# A nanobody variant series against a halobacterial output domain-containing protein

## The starting interface

The starting design was a nanobody (VHH) that sat across strands and helices of its target, a halobacterial output domain-containing protein from Planctomycetia. None of these nanobodies was made or assayed, and all structures and outcomes were computed.

Target sequence: MTEPYDTPDQDAAPEILEAHWELEQVFQLFDDLSQGANVQHVQVRTASGGRAQDQSVTLLEAKELLKNGDARAIQIRYTFEAQDWCDTLMVKSDEVHIIRTRV

Starting nanobody: EVQLVESGGGLVKPGGSLRLSCAASGFTVSDYDMAWFRQAPGKEREFVSAIFISGNTMYARSVKGRFTISRDNAKNSLYLQMNSLRAEDTAVYYCAASETDTILSLERAYDYWGQGTLVTVSS

Backbone model:
């Protein structure tokens, strides 16, 4: 019988998490981040802009752009429980693809 | 009062399937965020999948498309359907529950843990 947690930290490979959510369900992410995380940077690519138009915004601004259908992609860098994360949201026609990576 | 009991682990060949179960008592599974974690020998415990109160799910990239998390409110149970199993899926699998509804899904967010069930993928 082995204990559930018995190894030293040898290789802190980045965790990569994926979700595919409907737009309305993504709004919980913004609420949770605003309440429980230290958000460090938010960047948005708008529907009318190219890559050169990616802009640093507030979390609330990104949520409103997403709600209005104006966001094509959102990247959020934050700290939660002493770990740094980056969430990348890619807005599709009927869902949002979320990639969460440990930085 | 809260208890989580995993079952369904075992020995399986690569490419095979297993279904893990987690029977919950002391709470209703649909009222909590629920997750599966796993720990292989010599490695840190790692996130596998979560199902949130809303019904939204999240998966580690390494299992996305092969594993499916679900819950059954009538049986008060959480499940993990594991298909296309690989040797690197060998681990002790843990069921976990969180009183706080947050999709910031890290190990520290979970308050209750089961004892684990061993999955061995080997020819």
């Amino acid at each position: 019988m082995t204990e559930p947690y018995d190894t030293p930290d040898q290789d802190a490979a980045p965790e990569i998490l994926e979700a595919h959510w409907e737009l309305e369900q993504v709004f919980q992410l913004f609420d949770d981040l605003s309440q429980g995380a230290n958000v460090q940077h938010v960047q948005v690519r708008t529907a009318s802009g190219g890559r050169a138009q990616d802009q640093s915004v507030t979390l609330l601004e990104a949520k409103e752009l997403l709600k209005n259908g104006d966001a094509r992609a959102i990247q959020i860098r934050y700290t939660f429980e002493a770990q740094d994360w980056c969430d990348t949201l890619m807005v599709k026609s009927d869902e949002v693809h979320i990639i969460r990576t440990r930085v | 009062e809260v208890q989580l009991v995993e079952s369904g682990g075992g020995l399986v060949k690569p490419g095979g399937s297993l279904r893990l179960s987690c029977a919950a008592s002391g709470f209703t599974v649909s009222d909590y965020d629920m997750a599966w974690f796993r720990q292989a020998p010599g490695k840190e415990r790692e996130f596998v999948s979560a199902i949130f109160i809303s019904g939204n799910t999240m998966y580690a990239r390494s299992v996305k498309g092969r594993f499916t998390i679900s819950r059954d409110n009538a049986k008060n149970s959480l499940y993990l359907q594991m298909n296309s199993l690989r040797a690197e899926d060998t681990a002790v699998y843990y069921c976990a529950a969180s009183e706080t509804d947050t999709i910031l899904s890290l190990e520290r967010a979970y308050d209750y843990w089961g004892q684990g069930t061993l999955v061995t993928v080997s020819s």

Numbering is sequential along each chain and follows no antibody scheme. In CDR2, Phe52, Asn56 and Met58 gathered around target Trp21. The backbones of binder Tyr59 and Arg61 hydrogen-bonded to the target strand at Glu18 and Ile16, respectively. In CDR3, Ile103 lay against target Trp21, Gln28 and Leu29, while Leu104 reached target Asp32, Leu33, Tyr78 and Phe80.

Each step introduced substitutions into the best nanobody so far, called the template, and was judged against it.

## CDR2 around target Trp21

In step 1, Phe52→Leu made predicted binding much weaker. The phenylalanine had rested against target Trp21, and the variant could not be placed reliably on the target. Leucine is hydrophobic too, so the size or flat face of the ring probably mattered.

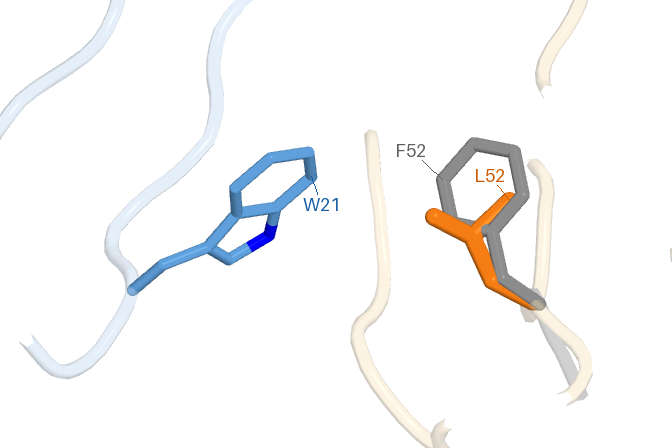
Phe52→Leu overlaid on the template pose beside target Trp21, with the old side chain gray, the new one orange and target residues blue. Here and below, any dashes link polar atoms that lie close in one sampled model; the text follows the consensus of the predictions, so the two can differ.

Asn56→Pro, in step 2, was far superior by the score and was carried forward. Proline kept the contacts with target Trp21 and Gln25 but gave up the hydrogen bond to Gln25, while binder Ser54 gained one to target Gln28. Because proline restricts the backbone, it may have held CDR2 in a favorable shape.

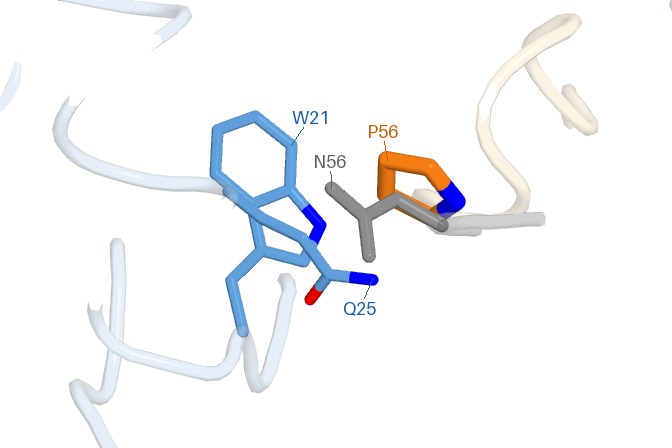
Asn56→Pro with target Trp21 and Gln25.

## CDR3 and its target neighbors

Step 3, Arg108→Glu, was predicted to diminish binding sharply. Arginine had lain against target Glu81, and the variant had no dependable binding mode. Repulsion between neighboring carboxylates was a plausible cause.

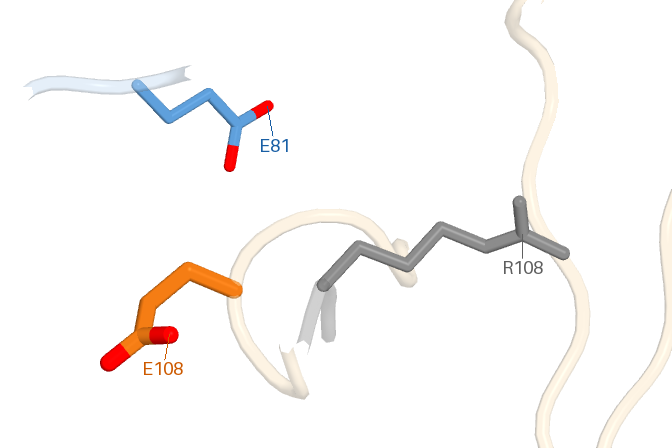
Arg108→Glu with target Glu81.

With Leu106→Pro, step 4 outperformed the template in silico and replaced it. The leucine, initially beside target Phe80 and Trp85, touched target Leu17 in this template, as did the proline. Binder Arg108 lost its close contact with target Glu81. These contacts did not explain the gain, which may have come from a stiffer loop.

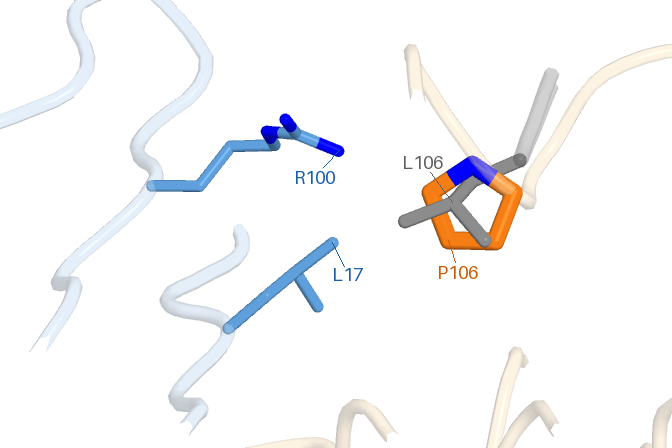
Leu106→Pro with target Leu17 and Arg100.

Leu104→His was far inferior by the score in step 5. Leucine had fitted against target Asp32, Leu33 and Phe80. Histidine retained Phe80, hydrogen-bonded to target Tyr78 and reached target Trp85 and Arg100, but left the helix residues. The new interactions apparently did not compensate for putting a polar ring in a largely hydrophobic site.

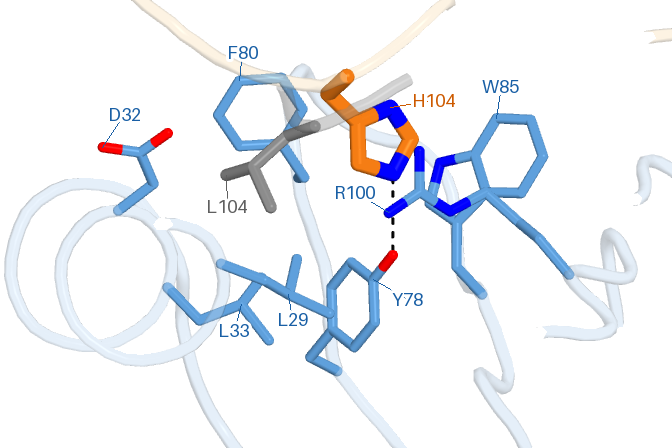
Leu104→His with target Leu29, Asp32, Leu33, Tyr78, Phe80, Trp85 and Arg100.

## The target strand and adjoining helix

Step 6 combined Tyr59→Gly/Ile103→Leu and gave stronger predicted binding, so both entered the template. Glycine preserved the backbone hydrogen bond to target Glu18, which requires no side chain. Leucine, like isoleucine, contacted target Trp21, Gln28 and Leu29 and made backbone hydrogen bonds to target Asp32 and Arg100. Elsewhere, binder Lys64 gained a salt bridge to target Glu18, and binder Leu104 and Glu107 reached target Gly36 and Trp85, respectively. The interface may have settled more closely, although neither substitution could be credited alone.

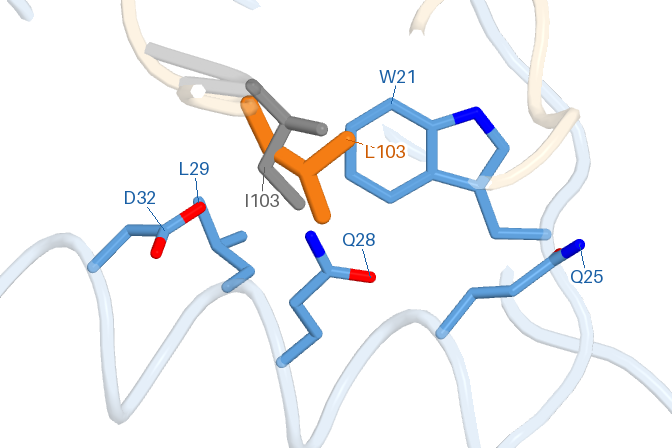
Ile103→Leu with target Trp21, Gln25, Gln28, Leu29 and Asp32.

In step 7, Leu103→Trp greatly underperformed in silico. Tryptophan kept leucine's partners and added target Gln25, but binder Ser54 lost its hydrogen bond to target Gln28, and binder Ser105 parted from target Trp85. The bulky indole may have disturbed the seating of both loops.

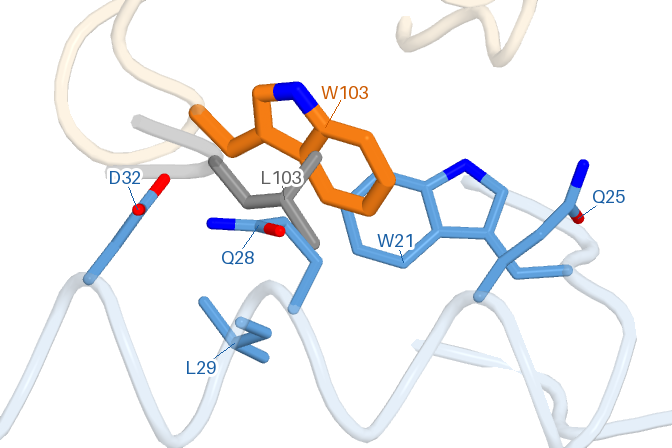
Leu103→Trp with target Trp21, Gln25, Gln28, Leu29 and Asp32.

Met58→Glu, in step 8, left predicted binding far weaker. Methionine had spanned target Leu17, Ala19, Trp21 and Arg100, whereas the variant yielded no trustworthy complex. Despite the nearby arginine, this mostly nonpolar patch probably could not repay the cost of stripping water from a carboxylate.

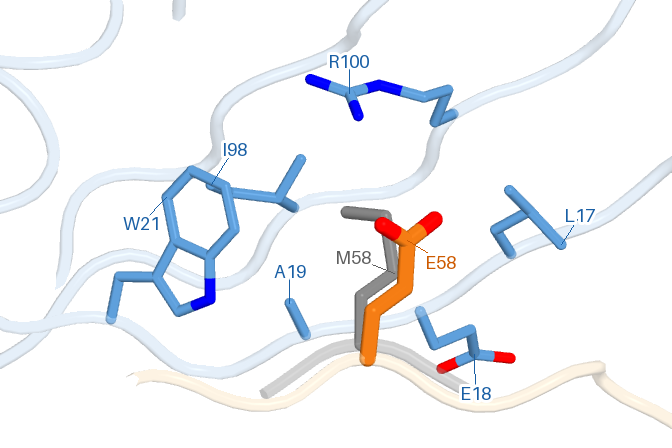
Met58→Glu overlaid on the template pose with target Leu17, Glu18, Ala19, Trp21, Ile98 and Arg100.

Step 9, Leu103→Phe/Arg108→Tyr, was markedly inferior by the score. As with tryptophan, phenylalanine added target Gln25, and the bond from binder Ser54 to target Gln28 disappeared. Tyrosine leaned on target Trp85, whereas arginine had only grazed target Phe80 and Glu81. The resemblance to step 7 suggested excess bulk at position 103, though removing the positive charge could also have contributed.

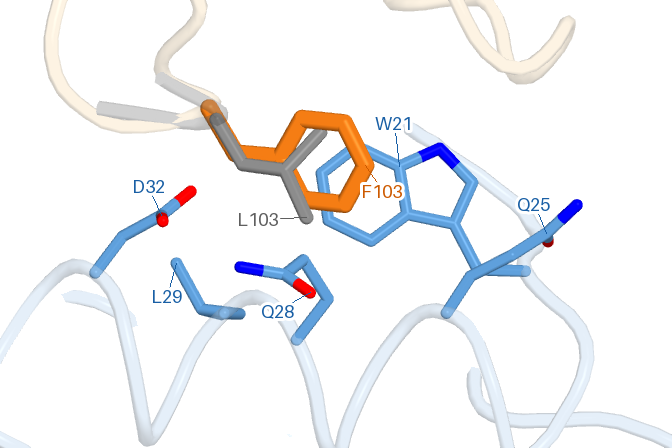
Leu103→Phe with target Trp21, Gln25, Gln28, Leu29 and Asp32.

## The CDR3 flank and the CDR2 strand

Step 10 applied Arg108→Glu to the newer template, and predicted binding was again much weaker. Although arginine only brushed target Phe80 and Glu81, the variant's placement became uncertain. Charges act beyond touching distance, which could explain such sensitivity at a peripheral position.

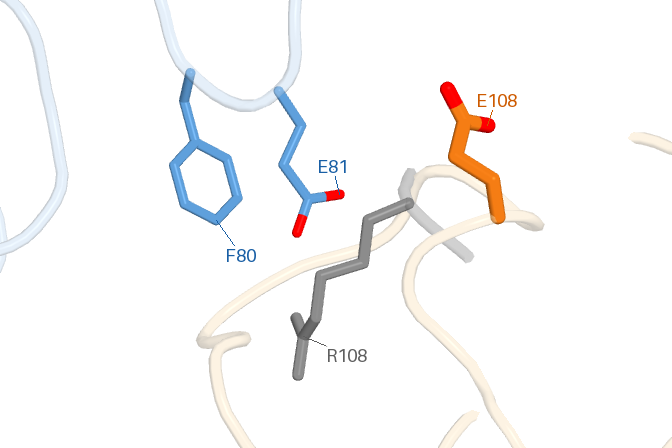
Arg108→Glu overlaid on the template pose with target Phe80 and Glu81.

Leu103→Ile/Ser105→Arg underperformed by a wide margin in silico in step 11. Isoleucine retained leucine's contacts and also pressed against target Asp32. Serine had touched target Trp85, while arginine met target Phe80 and formed a salt bridge with target Glu81, but also approached the positive target Arg102. Binder Phe52 lost target Trp21, and binder Leu104 lost target Gly36. Since earlier templates had accommodated isoleucine, arginine was the likelier cause, though it was not tested alone.

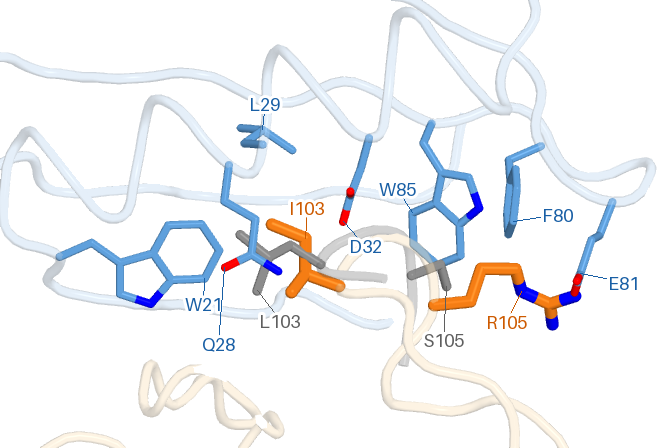
Leu103→Ile/Ser105→Arg with target Trp21, Gln28, Leu29, Asp32, Phe80, Glu81 and Trp85.

In step 12, Met58→Glu/Gly59→Tyr was predicted to diminish binding severely. The template had methionine on the patch around target Ala19 and glycine bonded to the target Glu18 backbone, but the variant found no reliable orientation. Glutamate alone had done the same in step 8, and restoring tyrosine did not rescue it.

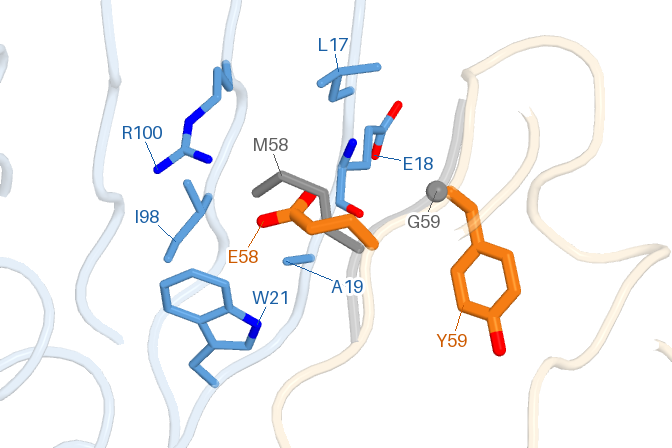
Met58→Glu/Gly59→Tyr overlaid on the template pose with target Leu17, Glu18, Ala19, Trp21, Ile98 and Arg100.

Arg108→Lys, in step 13, left predicted binding essentially unchanged, and the template was retained. Lysine kept a glancing contact with target Glu81, though not Phe80, and binder Leu104 gained a backbone hydrogen bond to target Arg100. Set beside the glutamate variants, this suggested that charge mattered more here than arginine's shape.

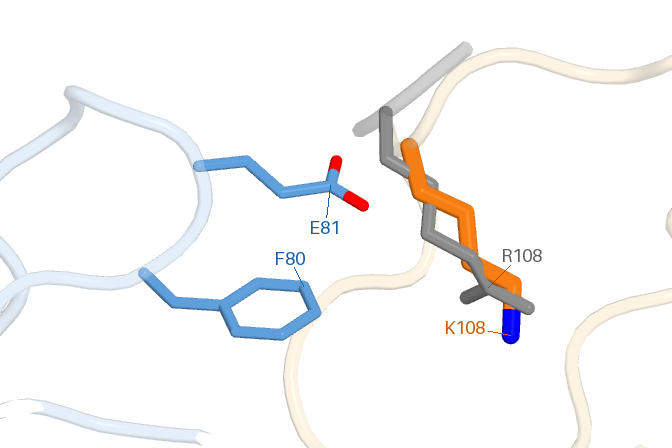
Arg108→Lys with target Phe80 and Glu81.

Step 14 paired Ser105→Gly/Arg108→Glu and proved far inferior by the score. Serine had contacted target Trp85 and arginine had skimmed target Phe80 and Glu81, but the modelled variant was too uncertain to assign contacts. The charge reversal probably sufficed, leaving glycine's effect unknown.

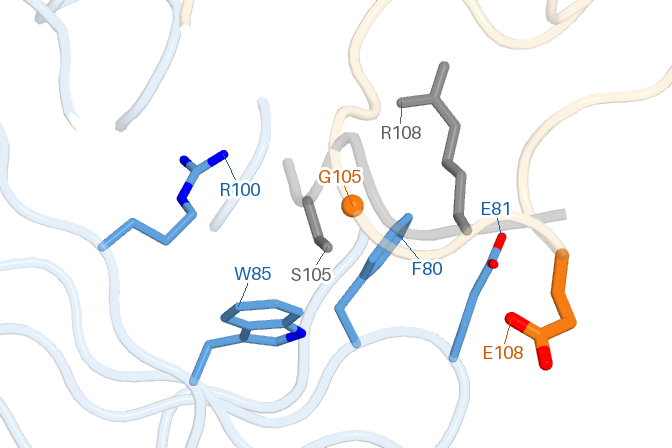
Ser105→Gly/Arg108→Glu overlaid on the template pose with target Phe80, Glu81, Trp85 and Arg100.

With Gly59→Tyr/Pro106→Gln, step 15 heavily underperformed in silico. Glycine had bonded to target Glu18 and proline had rested on target Leu17, and no convincing arrangement emerged without them. Earlier templates had made the same backbone bond with tyrosine, so losing proline's rigidity or nonpolar surface was a reasonable, though unproven, explanation.

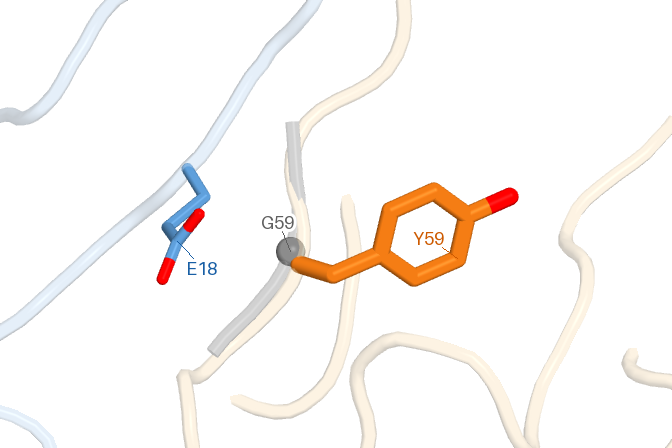
Gly59→Tyr overlaid on the template pose with target Glu18.

In step 16, Glu107→Tyr was about level with the template by the score and was not adopted. Glutamate had touched target Trp85 and formed a salt bridge with target Arg102. Tyrosine lay against both and hydrogen-bonded to target Glu15, while binder Ser54 lost its bond to target Gln28. Gains and losses seemingly balanced, which also suggested that losing the Ser54 bond did not by itself explain steps 7 and 9.

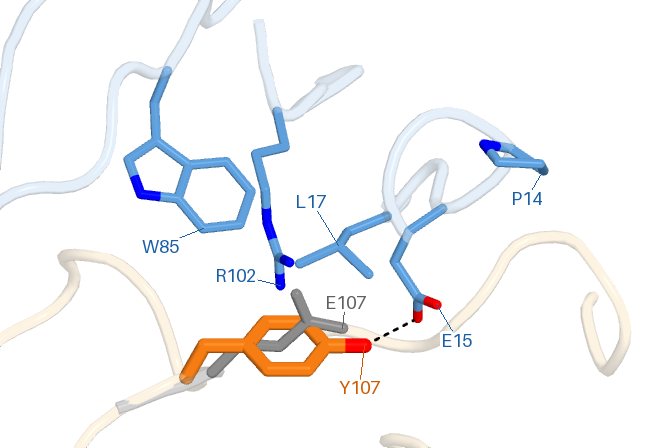
Glu107→Tyr with target Pro14, Glu15, Leu17, Trp85 and Arg102.

## The whole interface

The best design was the template from step 6, carrying Asn56→Pro/Tyr59→Gly/Ile103→Leu/Leu106→Pro. Its predicted binding was far stronger than that of the starting design, and its interface was modelled with confidence.

Final nanobody: EVQLVESGGGLVKPGGSLRLSCAASGFTVSDYDMAWFRQAPGKEREFVSAIFISGPTMGARSVKGRFTISRDNAKNSLYLQMNSLRAEDTAVYYCAASETDTLLSPERAYDYWGQGTLVTVSS

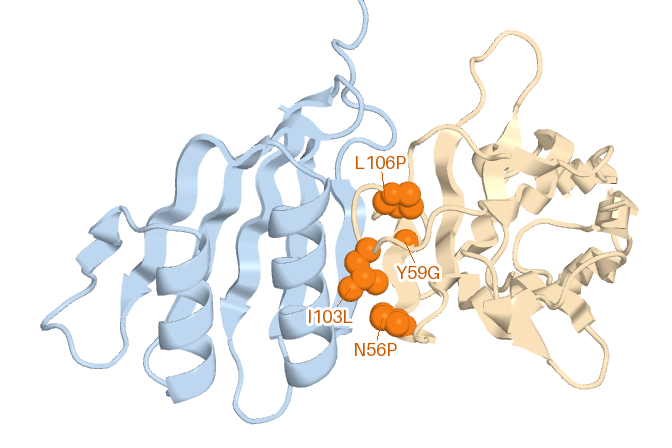
The final complex, with the target pale blue, the binder pale orange and side chains differing from the start as orange spheres.

The predictions favored a binder that surrounded target Trp21 with an aromatic ring at position 52, proline at 56, nonpolar methionine at 58 and a medium-sized aliphatic residue at 103. Binder positions 59 and 61 held the target strand through their backbones, supported by salt bridges from binder Arg61 and Lys64 to target Glu18, and Gly59 and Leu103 were favored as a pair. CDR3 fared best with leucine at 104, proline at 106 and a positive residue at 108, while 107 accepted glutamate or tyrosine.

The predictions disfavored glutamate at binder positions 58 and 108, leucine at 52, aromatic bulk at 103 and histidine at 104. Arginine at 105 and glutamine at 106 also appeared unfavorable, on the weaker evidence of paired substitutions.